The target was the HigA family addiction module antidote protein.

Target sequence: MLQHAAHPGEVLKDELEELGITPTELARQIDVPANRMSQIIQGKRSITGDTALRLGHWFKTDPQFWMNLQAQFDLVAAQETAGETIQALPTRPTEQGASTQPR

Starting nanobody (VHH), numbered sequentially along the chain: EVQLVESGGGLVQPGGSLRLSCAASGFTLEFFGMSWVRQAPGKGLEWIGRIFLITGTKYNPSLKSLVTISRDNSKNTLYLQMNSLRAEDTATYYCATSTHRSRSELDADYWGQGTTVTVSS

Predicted structure:
């Protein structure tokens, strides 16, 4: 079980710093509002499919990287918040000898 | 628990080669920038290089021709290949990462315990 996930906004910021590009300039180049970029960097806004496509194009990388990063972060955050409560919930029943005949 | 465990150190002759490993657990290595750092006996920390998620690898210019950083995401493992080793490469080698924005080449939240490389005849 993962204990920690990368924060998507910090990942994005770190990669931009290596390239010497500000988040504001990136926002301009990928045609997103600067406020949206700021919220993503701060962790107040998730990376969506649209944003992942724009980032993938700009970075010349598979946009799936950004979606996978966001998904992992979301799961770890949810585990930290509600994991024990969720593990105590029932799972779906398993039927022995279940019929496969349609009605 | 987040853990980094280095291995592959030991005694090696001058001119030899060695590959160090850093096994990561508790997080997905692919999504973190990862660094190698070394410390020779009685000296300060010396940054070796950092592998970035998507923008490549950056090396200490002094070491660039001697080292290669790579990773195998399927094994959650970082590697440091060292070639043409010299006595001055004797050091404890650490892998490191940060879970938040890195402010410098030596700024990291999580460090392994280190693996010792001794280059001697």

All structures and outcomes described here were computed by a predictive model, not measured in an assay.

## Trial 1: T28D + R101S

T28D + R101S increased predicted affinity over the starting design, and this variant became the reference. In CDR3, Arg101 had formed a salt bridge with target Glu17 but lay near the positive charge of target Lys13. Ser101 instead hydrogen-bonded to target Glu10 and Asp14, and its backbone also bonded to Glu10. In CDR1, Asp28 kept threonine's hydrogen bond to target Gln72 and added packing against it. Replacing repulsion with short polar contacts plausibly helped, although the two mutations were not separated.

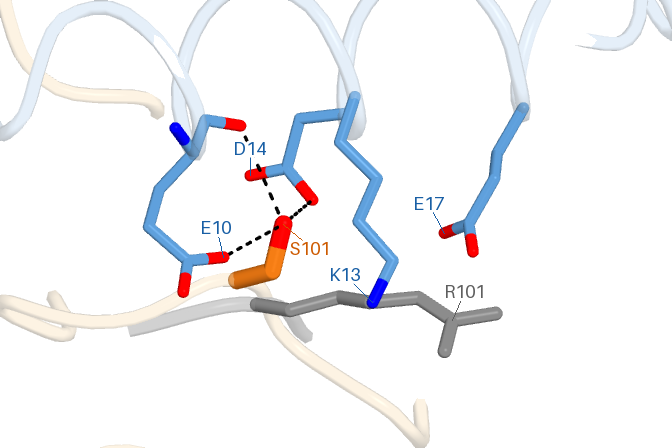
R101S with target Glu10, Lys13, Asp14 and Glu17; close-ups show the old side chain in gray, the new one in orange and target residues in blue. Each close-up shows one of several predicted models, with close polar atoms joined by dashes; some don't hold up in repeat predictions, and the text doesn't count them.

## Trial 2: R50V + I54H

With R50V + I54H, the nanobody was far less likely to bind, by the model. In the reference CDR2, Arg50 formed a salt bridge with target Asp14, while Ile54 nestled against target Glu15, Phe59, Thr61, Phe65 and Trp66. The variant could not be placed reliably, so its contacts were unknown. Valine cannot form a salt bridge, and polar histidine may suit the largely aromatic patch poorly. Either could have caused the loss.

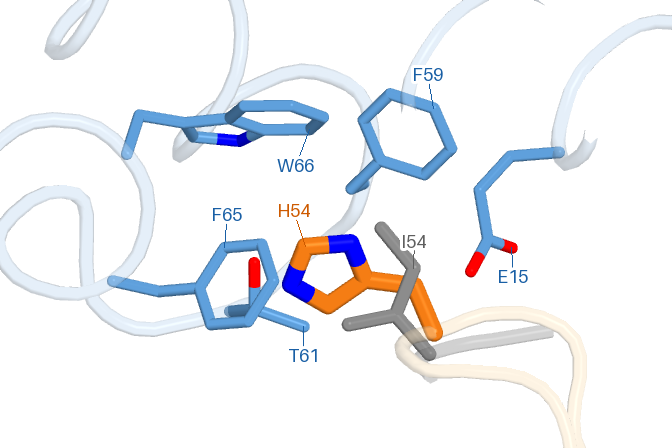
I54H with target Glu15, Phe59, Thr61, Phe65 and Trp66.

## Trial 3: G26D + S101G

G26D + S101G decreased predicted affinity. Gly26 in CDR1 had made backbone-to-backbone hydrogen bonds with target Gln3 and His4, which Asp26 only grazed. Binder Gly101, lacking a hydroxyl, hardly reached target Glu10 and Asp14. Binder Phe31 and Phe32 also lost their packing against target Phe65 and His4, respectively. Both mutated sites gave up hydrogen bonds, so neither could be singled out.

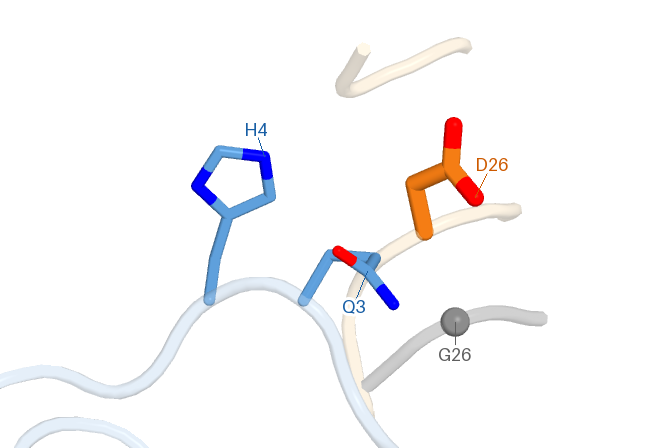
G26D beside target Gln3 and His4.

## Trial 4: G26P + F31L

The CDR1 pair G26P + F31L made binding less likely in the model. Pro26, which has no backbone amide hydrogen, lost the pairing with target Gln3 and His4. Phe31 had spanned target Phe65, Asn68, Leu69 and Gln72, whereas Leu31 retained only Leu69. Other losses included the hydrogen bond from binder Asp28 to target Gln72, suggesting a wider disturbance of the loop.

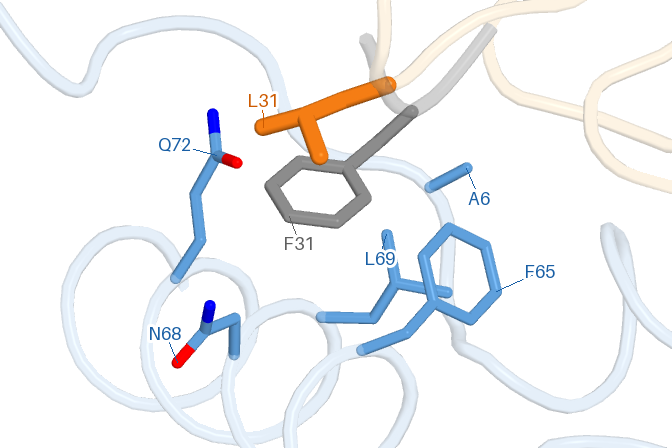
F31L with target Ala6, Phe65, Asn68, Leu69 and Gln72.

## Trial 5: D28N

D28N left predicted affinity about the same, and the reference kept Asp28. Binder Asn28 rested against target Leu2 and Gln72 but no longer hydrogen-bonded to Gln72. Neither that bond nor the negative charge appeared essential, although the added packing may have compensated.

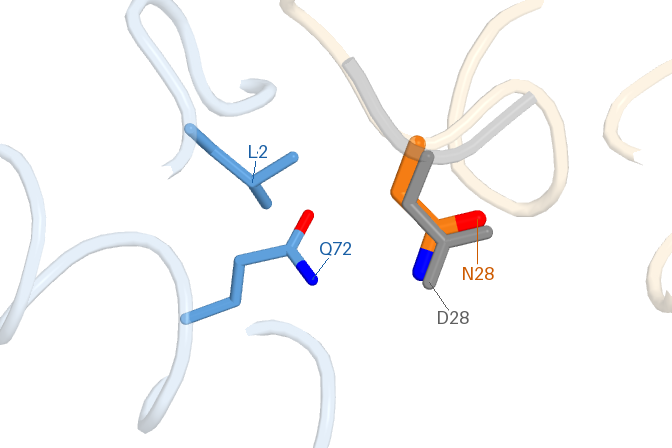
D28N beside target Leu2 and Gln72.

## Trial 6: T99L

After T99L in CDR3, predicted affinity decreased. Leucine lay against target His4, as threonine had, but nearby binder Ser101 lost its backbone hydrogen bond to target Glu10 and its bond to target Asp14. The larger side chain may have shifted the loop, so that the cost arose two residues away.

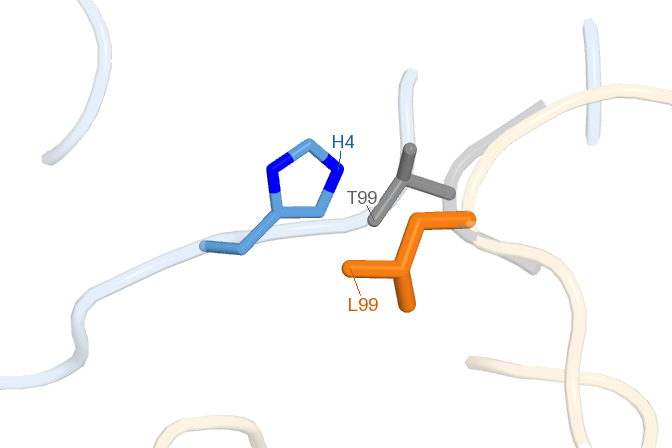
T99L beside target His4.

## Trial 7: F31S + S101Q

The F31S + S101Q variant was less likely to bind, by the model. Binder Ser31 hydrogen-bonded to target Gln72 but gave up the phenyl ring's broad contact with that helix. Binder Gln101 bonded to target Lys13 and Glu17 in place of Glu10 and Asp14, and binder Ile54 lost contact with target Thr61. The new hydrogen bonds apparently did not make up for what was removed.

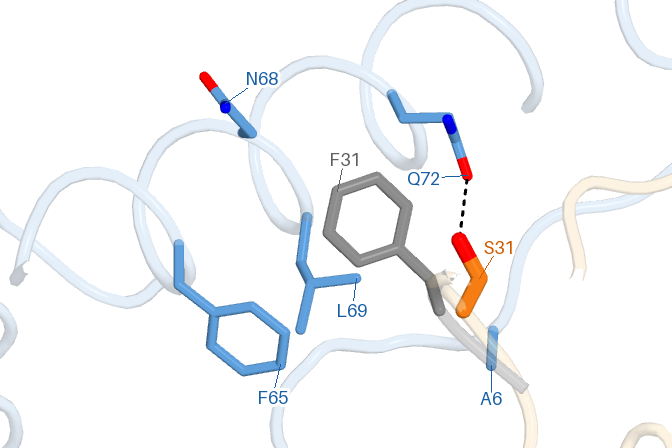
F31S with target Ala6, Phe65, Asn68, Leu69 and Gln72.

## Trial 8: F31S + Y110K

F31S + Y110K produced a large decrease in predicted affinity. Binder Ser31 again traded aromatic packing for a hydrogen bond to target Gln72, and the contacts of binder Ile54 with target Thr61 and binder Ser101 with target Asp14 were lost. Neither tyrosine nor lysine at CDR3 position 110 touched the target consistently, so the contacts did not explain why this decrease exceeded the previous one.

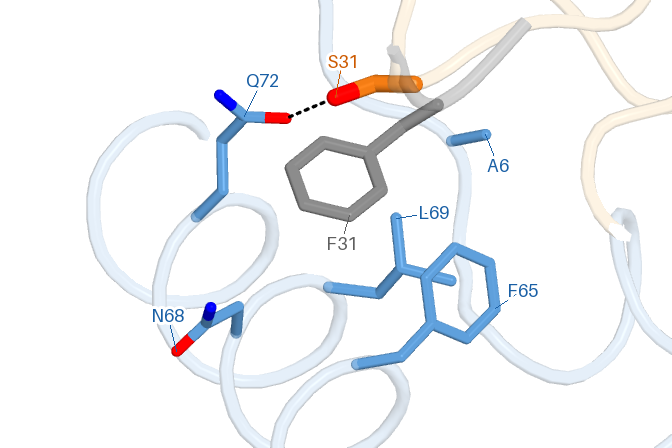
F31S near target Phe65, Asn68, Leu69 and Gln72.

## Trial 9: E30D + L53D

For E30D + L53D, the model indicated that binding was less likely. CDR1 position 30 only brushed target Phe65 with either acid. In CDR2, Leu53 had packed against target Val11 and Phe65. Asp53 lost Val11 and brought a negative charge close to target Glu15, though its backbone bond to that residue survived. Repulsion and reduced nonpolar contact offered a likely explanation, but an effect of E30D was not excluded.

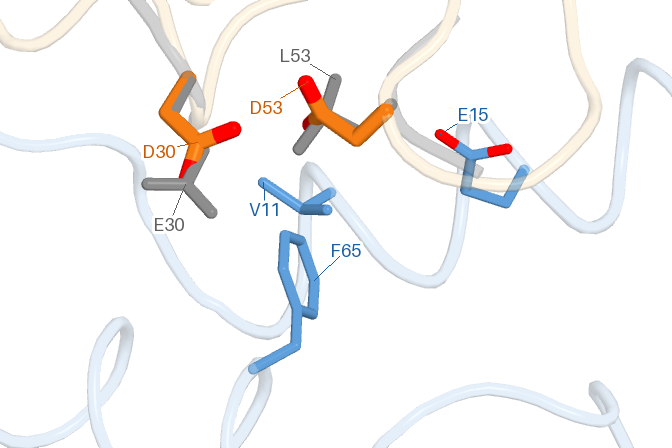
L53D and E30D with target Val11, Glu15 and Phe65.

## Trial 10: L53F + S101T

Combining L53F + S101T lowered predicted affinity. Binder Phe53 stayed against target Phe65 but lost Val11. Binder Thr101 bonded to the backbone of target Glu10 and leaned on Asp14 without serine's hydrogen bond to it. Both mutations added bulk, which either site may have accommodated poorly.

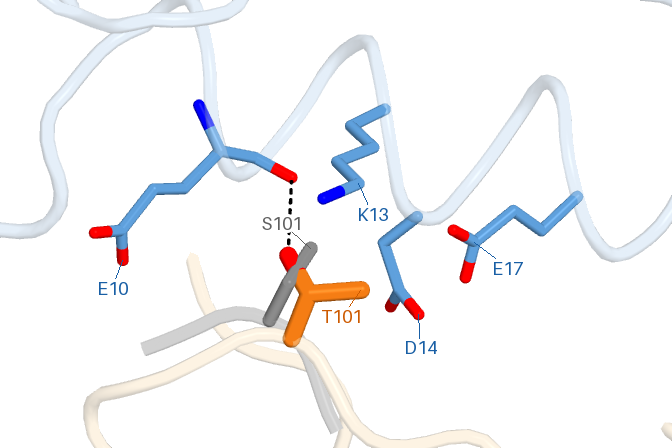
S101T with target Glu10, Lys13, Asp14 and Glu17.

## Trial 11: F32W + S102R

F32W + S102R made the nanobody more likely to bind, by the model, and both mutations entered the reference. In CDR1, Trp32 covered target His4, Ala5 and Ala6, as phenylalanine had. In CDR3, Ser102 had scarcely reached the target, whereas Arg102 formed a salt bridge with target Asp14. Binder Ser101 lost its hydrogen bond to that aspartate but gained packing against target Lys13. The new charge pair, the broader ring or both could have accounted for the gain.

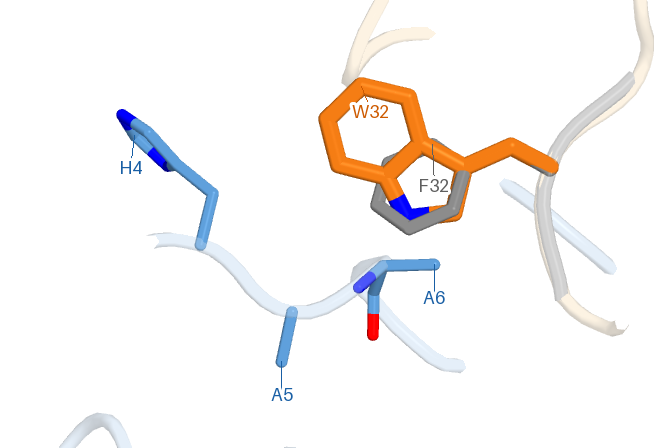
F32W with target His4, Ala5 and Ala6.

## Trial 12: L53F + S101N

Against the updated reference, L53F + S101N decreased predicted affinity. This time binder Phe53 retained target Val11 and Phe65 and added packing against Glu15. Binder Asn101, however, made no lasting contact, forfeiting serine's interactions with target Glu10 and Lys13. The contacts pointed toward position 101, without ruling out crowding at position 53.

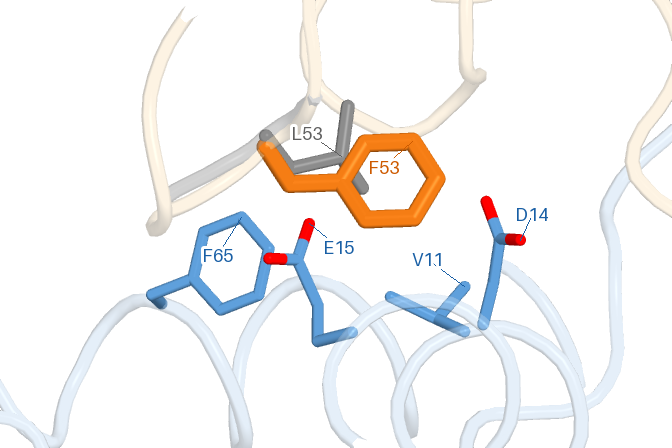
L53F with target Val11, Asp14, Glu15 and Phe65.

## Trial 13: F52V

The single mutation F52V sharply decreased predicted affinity. The ring of Phe52 in CDR2 had lain across target Asp14, Glu15 and Glu18, while valine reached only Glu18. Binder Arg50 switched its salt bridge from target Asp14 to Glu18, and binder Trp32 and Thr55 lost packing against target Ala6 and Glu15, respectively. The ring thus seemed both to cover this acidic helix and to keep other binder residues in position.

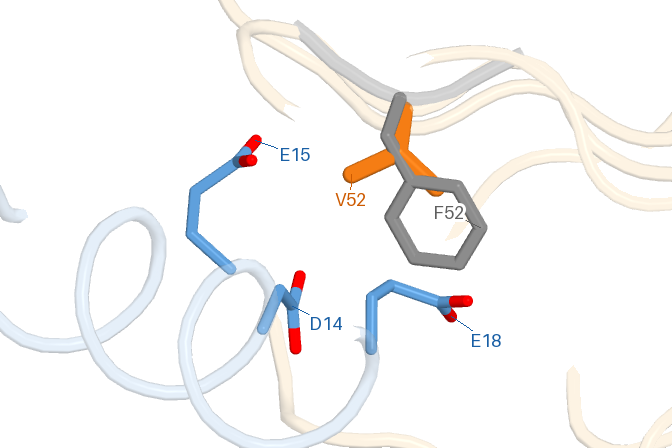
F52V with target Asp14, Glu15 and Glu18.

## Trial 14: L53V

With L53V, predicted affinity increased, and the mutation was carried into the reference. Binder Val53 preserved leucine's packing against target Val11 and Phe65 and its backbone hydrogen bond to target Glu15. Further along CDR2, Lys58 gained a salt bridge with target Glu18. The more compact side chain may have let the loop settle better while still covering the nonpolar patch.

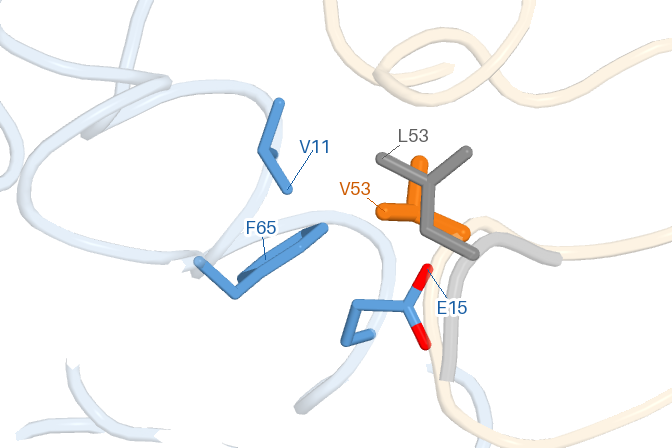
L53V with target Val11, Glu15 and Phe65.

## Trial 15: F31W

F31W left the nanobody less likely to bind, by the model. Binder Trp31 still contacted target Phe65, Asn68 and Leu69 but no longer Gln72. Together with the leucine and serine variants, this suggested that the site suited the shape of phenylalanine, with no benefit from a larger ring.

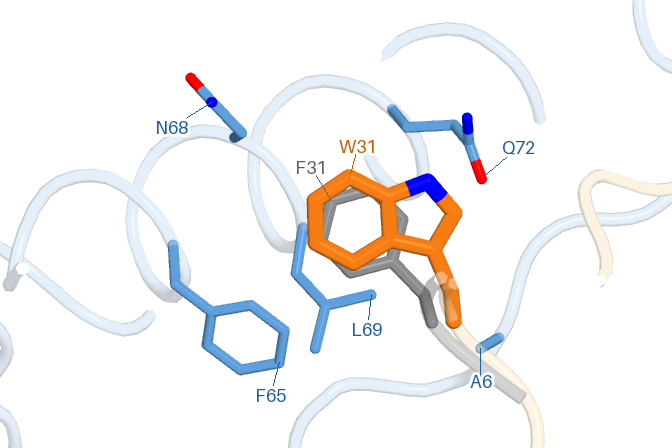
F31W with target Ala6, Phe65, Asn68, Leu69 and Gln72.

## Trial 16: F52Y

F52Y had little effect on predicted affinity and was not retained. Binder Tyr52 kept the ring contacts with target Asp14, Glu15 and Glu18 and added a hydrogen bond to Glu18. Set beside the valine result, this implied that the ring mattered most. An added hydrogen bond often yields little when it replaces bonds to water.

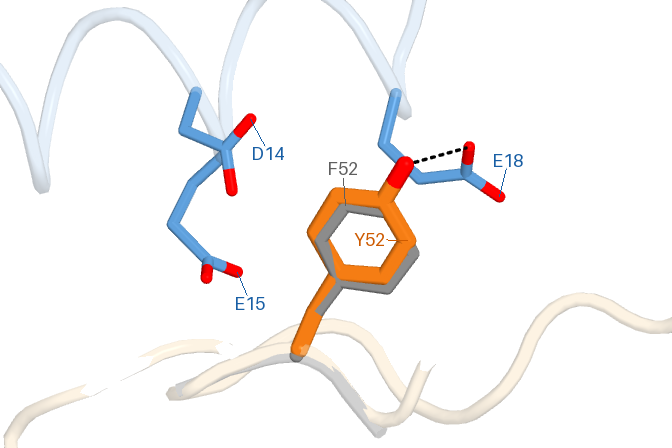
F52Y with target Asp14, Glu15 and Glu18.

## Trial 17: G33S + T99G

The G33S + T99G variant was about as likely to bind, by the model, and the reference stood. CDR1 position 33 had no persistent target contact before or after. Binder Thr99 by now only skimmed target Glu10; with glycine there, binder His100 packed against Glu10 instead. Position 99 seemed to tolerate losing its side chain better than it had tolerated leucine.

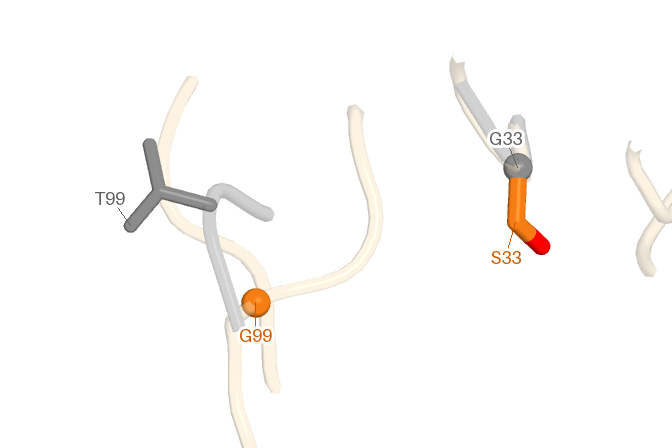
T99G and G33S, with the old binder laid onto the new pose and no target residue near enough to draw.

## Trial 18: F52Y + K58N

With F52Y + K58N, predicted affinity was essentially unchanged, and neither mutation was kept. Binder Tyr52 again hydrogen-bonded to target Glu18, while binder Asn58 touched Glu18 without lysine's salt bridge. Because F52Y alone had been neutral, that bridge appeared dispensable, at least with tyrosine present.

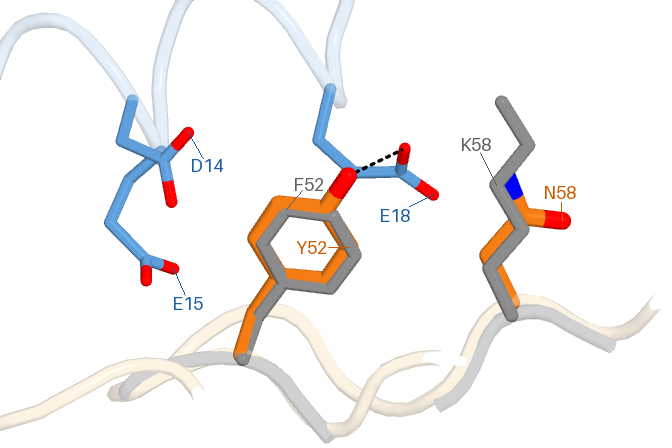
F52Y and K58N with target Asp14, Glu15 and Glu18.

## Trial 19: V53I

V53I brought a decrease in predicted affinity. Like valine, binder Ile53 packed against target Val11 and Phe65 and bonded through its backbone to Glu15, so the contacts did not explain the result. A tight size limit would be consistent with valine also having outperformed leucine.

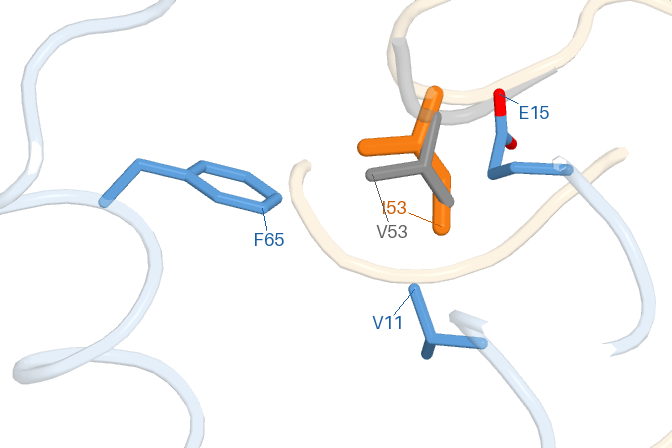
V53I with target Val11, Glu15 and Phe65.

## Final design and target preferences

The best design was the reference from trial 14, carrying T28D + F32W + L53V + R101S + S102R. By the model, it was far more likely to bind than the starting nanobody, although confidence in its predicted interface was moderate.

Final sequence: EVQLVESGGGLVQPGGSLRLSCAASGFDLEFWGMSWVRQAPGKGLEWIGRIFVITGTKYNPSLKSLVTISRDNSKNTLYLQMNSLRAEDTATYYCATSTHSRRSELDADYWGQGTTVTVSS

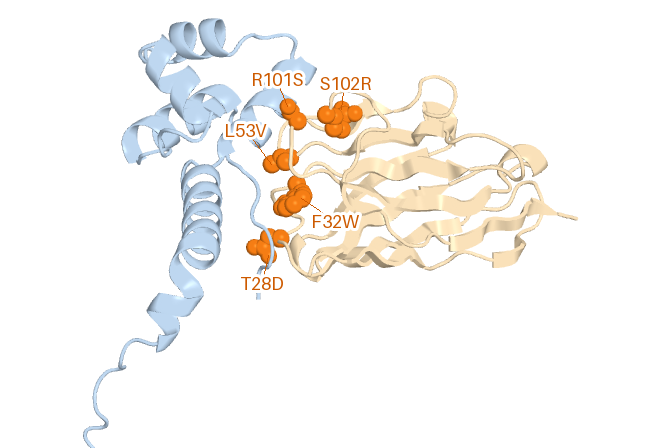
The final complex, with the target in pale blue, the binder in pale orange and side chains that differ from the start as orange spheres.

In CDR1, the predictions favored phenylalanine at position 31 against target Phe65, Asn68, Leu69 and Gln72, an aromatic residue at 32 over target His4 to Ala6, and glycine at 26 for backbone pairing with target Gln3 and His4. In CDR2, they favored phenylalanine or tyrosine at 52 across the acidic helix and compact valine at 53 against target Val11 and Phe65. Binder Ile54 occupied the aromatic patch, and the backbone of binder residues 53 to 55 held target Glu15.

Around target Glu10 and Asp14, the preferred arrangement was a small serine at binder position 101, with arginines at 50 and 102 pairing with the aspartate. Support for these three positions, and for 26, 32 and 54, came only from paired mutations. Binder positions 28 and 58 tolerated asparagine.

The predictions argued against removing the rings at binder positions 31 and 52, enlarging the side chains at 31, 53, 99 or 101, disrupting the backbone pairing at 26, and placing an acidic residue beside target Glu15.